The target is a CMP/dCMP-type deaminase domain-containing protein from Sordariales, and the sequence shown may be just one domain of it. The site is a mostly helical surface bearing acidic, basic and hydrophobic side chains.

Target sequence: MSATTNNQHGAADILRAILNAIQDRLIPITRDSFAKGGDPFGGAILDGANLEAVAVSVNASEECPVYHGELNCIRHFYTLPPEDRPEPKACIFFATHEPCALCLSAFAWTGFPIIYHLFTYEETDELLGMSDDIEIVREIFRVRAPSDTDDSLTARPLYNKENKFFSVRSIDGLVQQVSDEKEREEFKRRFWEVRATYDEFRPRRV

Starting design, a 74-residue minibinder: GRRRRSEEDEERLAAYEATFEEMKGNDKYKMTPTEERDFEDLFDMGEKADDDPAEMEMVLRHLETLIERIERRA

Predicted structure:
């Protein structure tokens, strides 16, 4: 739980809300989009006060290549009437896949302080064949110093997951923070089940 | 539970357990604490999935993916 939010929810409540948003909201719209040729990237914005998903979206890269799932979700959030739109600092953001440099910057500009994700950059590369997130950070943002070797650059973290703007963490960490053993075992099952469902959304070769 | 898991699935699970033990003790694989925990969780789920062939297949597929990731990296 980030100290910057105005909520009192523990790890179990946050994790339950995220898993429900994945299963009930993100997976259905991802399935529809994927059947039409879309990519399986999505986002959900949760109101920190009640953990309700107030915006849920998938990528719209066919409209514009930068409309990633996270960015499209932010666009959707700002179509809401102001009275229905919680302050970003009081929200929790979920991205299906670890956010790229574009979307990380969008979080800093909009003020979302807590980002969770299900899949990592490495899993996006391995499972979908998409390494752009890693390549963009390495090429554009990782400045080589005179003493750097290829090995030192490869070993260096790609970005600051904890910084003054936000925290980026996997929901695997939330599972580990659930104190009740029976609850934690059920969350482990749900965690692996939602990951398995995303096997539907792998690229097909023709 | 009952012995309703197929003999093939039991053999796959045991083979993945043996592979995990070899990798865990060998520095060349550079297994992370998160990966080790993922293996342990998946093995526990597989042990408990006697009555659920779909859950067993899900577990086995995840184990295979983890092993391939670690082997590719070594």
């Amino acid at each position: 739980m980030s100290a910057t939010t105005n909520n009192q929810h523990g790890a179990a409540d946050i994790l339950r809300a995220i898993l429900n948003a994945i299963q009930d909201r993100l997976i259905p719209i991802t399935r529809d989009s994927f059947a039409k040729g879309g990519d399986p990237f999505g986002g959900a914005i949760l109101d920190g006060a009640n953990l309700e998903a107030v915006a849920v979206s998938v990528n719209a890269s066919e409209e514009c290549p930068v409309y990633h799932g996270e960015l499209n979700c932010i666009r959707h959030f700002y179509t809401l009437p102001p009275e229905d739109r919680p302050e970003p600092k009081a929200c929790i953001f979920f991205a299906t896949h670890e956010p790229c440099a574009l979307c990380l910057s969008a979080f800093a500009w909009t003020g979302f302080p807590i980002i969770y994700h299900l899949f990592t950059y490495e899993e996006t590369d391995e499972l979908l064949g998409m390494s752009d997130d890693i390549e963009i950070v390495r090429e554009i943002f990782r400045v080589r110093a005179p003493s750097d070797t290829d090995d030192s650059l490869t070993a260096r973290p790609l970005y600051n997951k904890e910084n003054k703007f936000f925290s980026v963490r996997s929901i695997d960490g939330l599972v580990q923070q659930v104190s009740d053993e029976k609850e934690r075992e059920e969350f482990k099952r749900r965690f692996w089940e939602v990951r398995a469902t995303y096997d539907e959304f792998r690229p097909r070769r023709v | 539970g009952r012995r309703r898991r197929s003999e093939e699935d039991e053999e796959r699970l045991a083979a993945y357990e043996a592979t995990f033990e070899e990798m865990k003790g060998n520095d060349k694989y550079k297994m992370t604490p998160t990966e080790e925990r993922d293996f342990e969780d998946l093995f526990d789920m597989g042990e408990k999935a006697d009555d659920d062939p779909a859950e067993m297949e899900m577990v086995l597929r995840h184990l295979e993916t983890l092993i391939e990731r670690i082997e590719r990296r070594a």

The binder's second and third helices face target residues around Glu123 to Leu127, Asp172 to Gln176, and Glu185 to Arg202. Every residue named here with a number above 74 belongs to the target. All structures and outcomes are computed rather than measured, with each predicted complex scored at its interface. Each trial makes one substitution in the current lead, which is initially the starting design.

## Trial 1: R37Q

What happens when Arg37, on the binder's second helix, becomes glutamine?

Result: R37Q is a poorer predicted binder. Arg37 forms a salt bridge with target Asp172 and rests against Gln176, whereas the variant cannot be placed reliably. Glutamine is shorter and neutral, and either difference could matter.

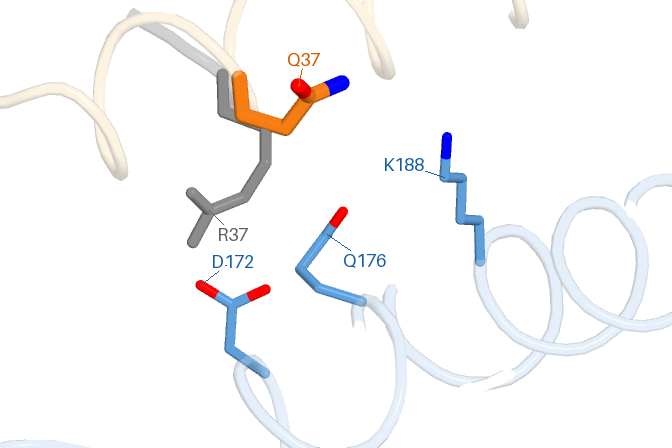
R37Q near target Asp172, Gln176 and Lys188, with the old side chain gray, the new one orange and target residues blue. Each close-up shows one of several predicted models, with close polar atoms joined by dashes; a bond that most other predictions lack is treated as absent in the text.

## Trial 2: T34Q

How does the design respond to glutamine in place of binder Thr34, also on the second helix?

Result: T34Q scores about level with the current lead and is not kept. Threonine only grazes target Asp172, while the longer glutamine hydrogen-bonds to it. Binder Arg69 also loses its proximity to the like-charged target Arg195. Both changes look helpful, so the contacts leave the tie unexplained.

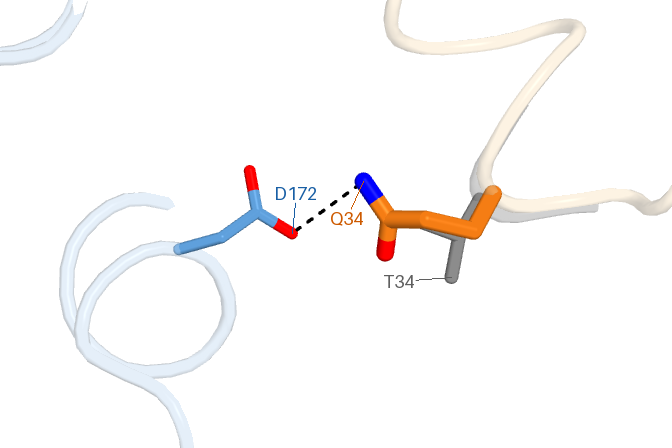
T34Q beside target Asp172.

## Trial 3: D41Q

What follows from changing Asp41, on the same binder helix, to glutamine?

Result: D41Q brings a large predicted loss. Asp41 lies against target Lys188 and pairs with its positive charge. A neutral amide cannot form that salt bridge, which may be why the modelled complex becomes uncertain.

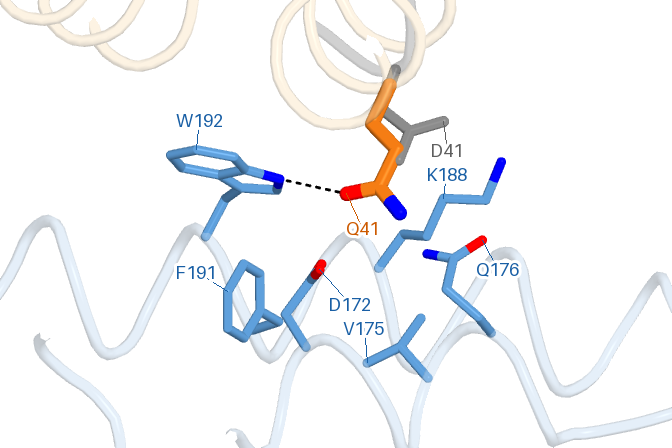
D41Q among target Asp172, Val175, Gln176, Lys188, Phe191 and Trp192.

## Trial 4: M58Q

How does glutamine compare with Met58 on the binder's third helix?

Result: M58Q is far inferior by the score. Met58 nestles against target Trp192, Glu193 and Ala196, but the variant finds no dependable binding position. The side chains are similar in length, so a polar amide probably suits this largely nonpolar patch less well than methionine.

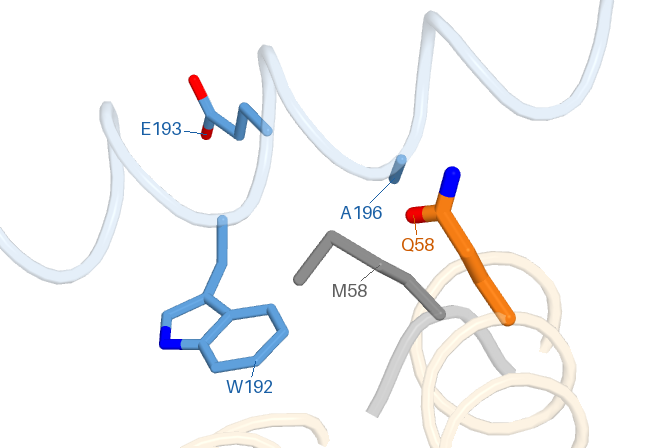
M58Q with target Trp192, Glu193 and Ala196.

## Trial 5: R61I

What is the effect of isoleucine at binder Arg61, one turn along the third helix?

Result: The score ranks R61I as inferior. Arg61 reaches target Asp199 to make a salt bridge, and with isoleucine the docking is uncertain. A short hydrocarbon branch offers the carboxylate neither charge nor hydrogen bonds, a likely source of the loss.

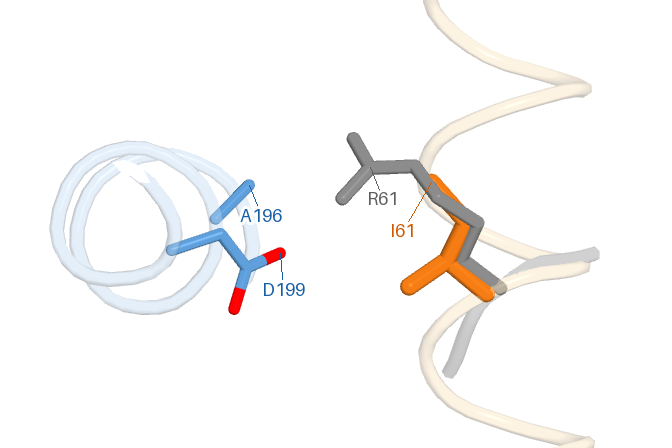
R61I near target Ala196 and Asp199.

## Trial 6: L42V

What does exchanging Leu42 for valine do on the binder's second helix?

Result: L42V is a much poorer predicted binder. Leu42 leans on target Trp192, and the variant has no trustworthy placement. Valine is still hydrophobic, but it has less reach and favors helices less, so leucine's particular shape seems to count.

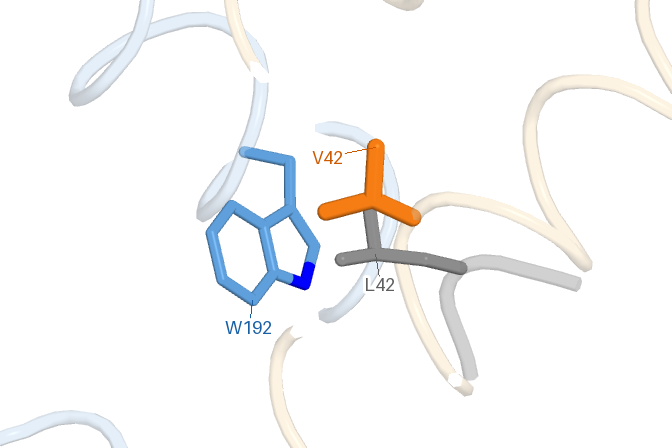
L42V beside target Trp192.

## Trial 7: E55Q

How does the design fare when Glu55, on the binder's third helix, becomes glutamine?

Result: Predicted binding is essentially unchanged with E55Q, and the current lead stays. Glu55 lies along target Arg189 and forms a salt bridge with it, while glutamine just brushes it. This charge pair apparently contributes little, perhaps because water competes for both partners.

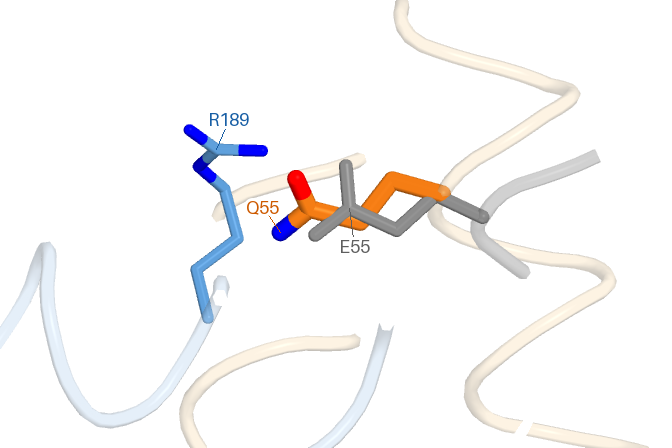
E55Q beside target Arg189.

## Trial 8: D38W

What happens when tryptophan replaces Asp38 on the binder's second helix?

Result: D38W gives a large predicted gain and becomes the current lead. Asp38 touches target Trp192 but sits close to another negative charge, target Asp172. Tryptophan hydrogen-bonds to Asp172, presumably through its ring NH, and spreads across Asp172, Phe191, Trp192 and Arg195. Relief of repulsion, broader packing and the hydrogen bond may all contribute, though this trial cannot separate them.

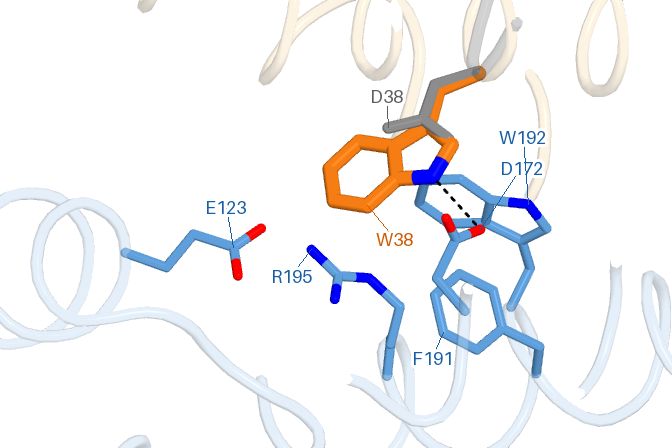
D38W among target Glu123, Asp172, Phe191, Trp192 and Arg195.

## Trial 9: H62P

With Trp38 carried forward, what does proline do in place of His62 on the binder's third helix?

Result: H62P is far inferior by the score. His62 hydrogen-bonds to the backbone of target Trp192 and contacts Trp192, Arg195 and Ala196. The proline variant yields no credible complex. Proline cannot donate that hydrogen bond and tends to disrupt helices, and either could explain the result.

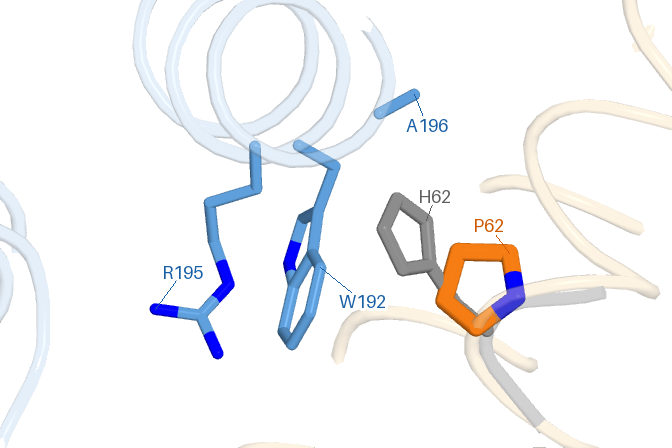
H62P laid onto the earlier design's pose, with target Trp192, Arg195 and Ala196.

## Trial 10: R37N

How does asparagine perform at binder position 37?

Result: A large predicted loss follows R37N. Where arginine engages target Asp172 and Gln176, asparagine keeps no consistent contact. Binder Arg73 also loses a salt bridge to target Glu122, while binder Glu35 is no longer near that like charge. As with glutamine, a shorter neutral side chain seems unable to stand in for arginine.

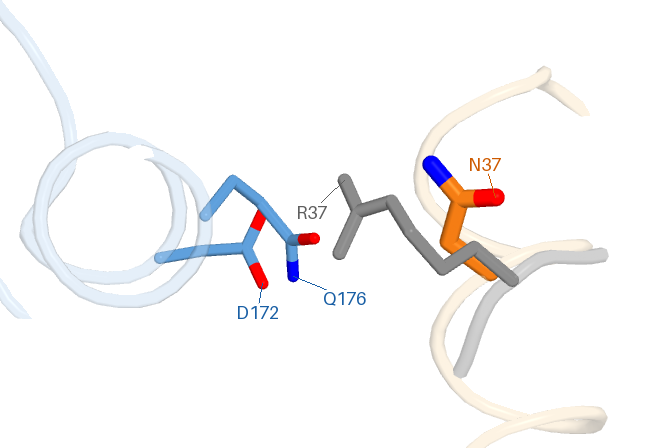
R37N near target Asp172 and Gln176.

## Trial 11: L42H

What comes of putting histidine at binder Leu42?

Result: L42H is a far poorer predicted binder. Histidine still touches target Trp192, but binder Met58 loses that contact and binder Trp38 loses target Arg195. A new salt bridge from binder Arg73 to target Glu126 does not compensate. The polar ring may unsettle neighboring packing, and together with valine it suggests that both shape and hydrophobicity matter here.

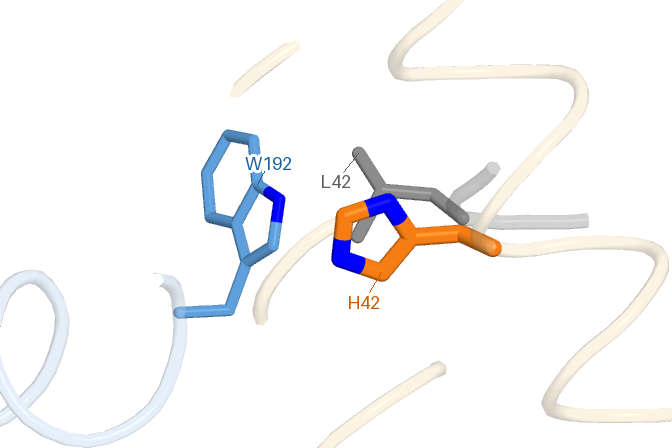
L42H beside target Trp192.

## Trial 12: R69H

What happens if Arg69, late in the binder's third helix, becomes histidine?

Result: By the score, R69H is inferior. Arg69 lies across target Glu122, Glu123 and Glu126, forming salt bridges with the latter two despite the nearby positive Arg195. Histidine only rests against Glu126, and binder Trp38 loses its contact with target Arg195. This acidic patch probably prefers a long cation to a short, mostly neutral ring.

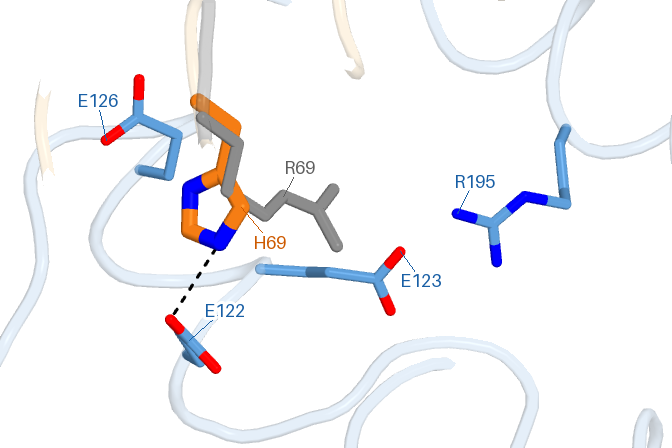
R69H with target Glu122, Glu123, Glu126 and Arg195.

## Trial 13: W38V

How does valine compare with tryptophan at binder position 38?

Result: W38V causes a large predicted loss. Tryptophan's hydrogen bond to target Asp172 and its packing across Phe191, Trp192 and Arg195 give way to an unreliable model of the complex. Valine is uncharged too, so simply avoiding repulsion with Asp172 appears insufficient.

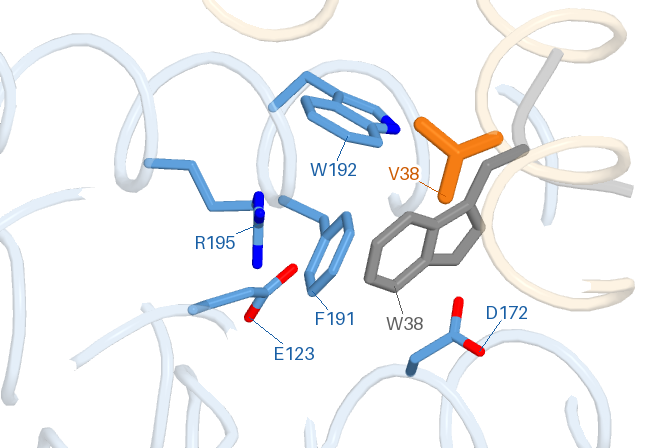
W38V among target Glu123, Asp172, Phe191, Trp192 and Arg195.

## Trial 14: R37K

What is the effect of lysine at binder Arg37?

Result: R37K scores as far inferior. Lysine keeps the positive charge but loses the contacts with target Asp172 and Gln176, settling near the like-charged target Lys188. The salt bridge from binder Arg73 to target Glu122 also disappears. Taken with glutamine and asparagine, this suggests that the position depends on arginine's reach and flat guanidinium group, beyond charge alone.

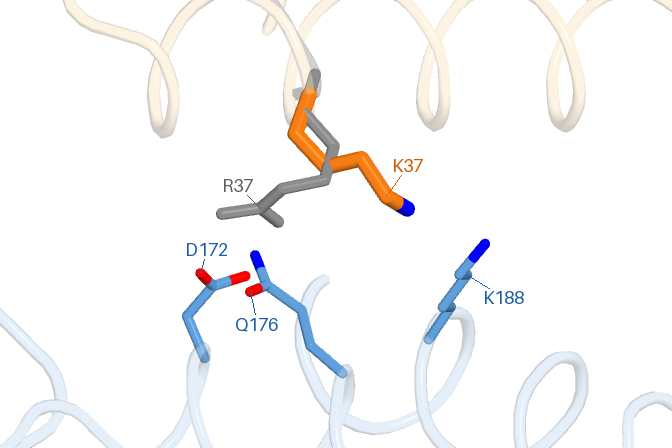
R37K near target Asp172, Gln176 and Lys188.

## Trial 15: H62N

What does asparagine do in place of binder His62?

Result: H62N is a better predicted binder and becomes the current lead. Asparagine keeps the hydrogen bond to the backbone of target Trp192, which proline could not donate. It still contacts Trp192 and Ala196, though no longer Arg195.

Farther along the binder helix, Thr65 now hydrogen-bonds to target Asp199, Arg69 touches target Leu127, and Arg72 hydrogen-bonds to the backbone of target Glu126. Binder Met58 loses target Ala196, and binder Glu35 and Arg73 disengage from target Glu122. The smaller donor may let the helix settle more favorably, although no single new contact can be credited.

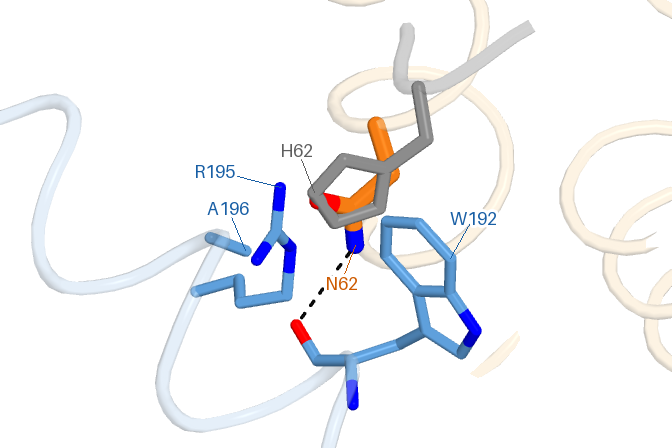
H62N with target Trp192, Arg195 and Ala196.

## Trial 16: D41Y

With Trp38 and Asn62 in place, how does tyrosine fare at binder Asp41?

Result: The predicted loss with D41Y is large. Tyrosine cannot reproduce the salt bridge to target Lys188, and the variant's placement is doubtful. Its bulk may interfere, but glutamine also fares badly here, so the missing negative charge is the simpler inference.

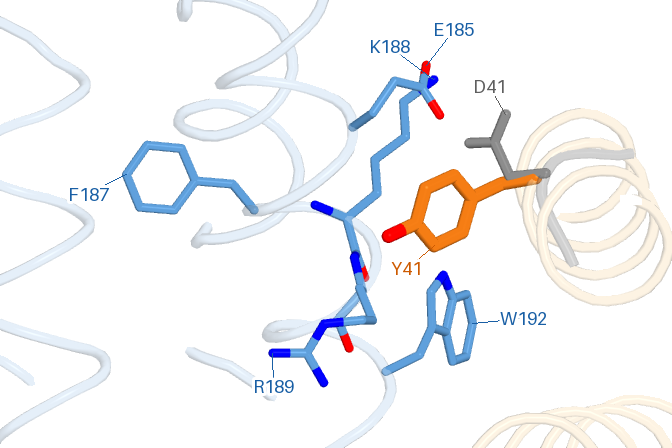
D41Y laid onto the earlier design's pose, with target Glu185, Phe187, Lys188, Arg189 and Trp192.

## Trial 17: W38L

What happens when binder Trp38 becomes leucine?

Result: W38L is a much poorer predicted binder. In the current lead, tryptophan covers target Glu123, Asp172, Phe191, Trp192 and Arg195 and hydrogen-bonds to Asp172. Leucine retains only Trp192. Binder Asn62 also loses target Ala196, and binder Thr65 loses its hydrogen bond to target Asp199. As with valine, a smaller aliphatic group seems a poor match for this broad, partly polar surface.

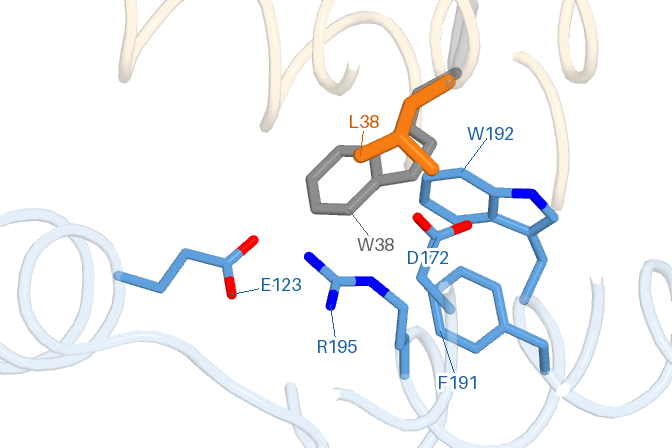
W38L among target Glu123, Asp172, Phe191, Trp192 and Arg195.

## What this target wants from a binder

The best design carries D38W and H62N. It is far superior to the starting design by the score, and its interface is predicted with confidence.

Final sequence: GRRRRSEEDEERLAAYEATFEEMKGNDKYKMTPTEERWFEDLFDMGEKADDDPAEMEMVLRNLETLIERIERRA

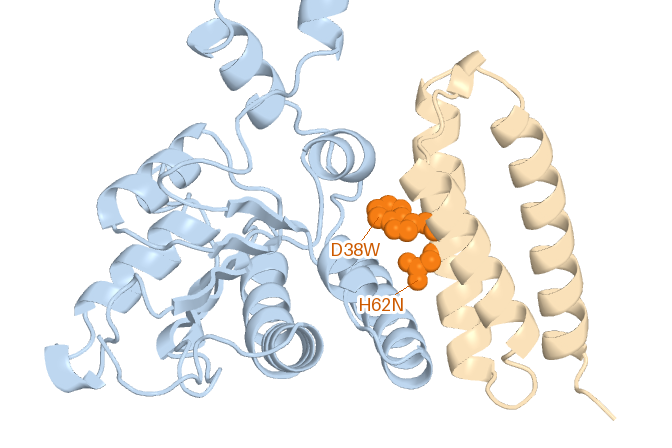
The whole final complex, with the target pale blue, the binder pale orange and the side chains that differ from the start as orange spheres.

The predictions favor a core built around target Trp192. At binder position 38 they prefer tryptophan, which offers a broad ring and a hydrogen bond to target Asp172. Leu42 and Met58 supply nonpolar packing, joined by Met45, which is not varied here. Position 62 does best with asparagine, a compact donor to the backbone of target Trp192.

Around that core, the predictions favor specific charge pairs: binder Arg37 with target Asp172, binder Asp41 with target Lys188, binder Arg61 with target Asp199, and binder Arg69 with target Glu123 and Glu126. Binder positions 34 and 55 look more tolerant, since glutamine changes little at either.

The predictions argue against an acid or a smaller aliphatic side chain at binder position 38, valine or histidine at 42, glutamine at 58 and proline at 62. They also disfavor removing the charges at 37, 41, 61 and 69, and at position 37 even lysine is a poor substitute for arginine.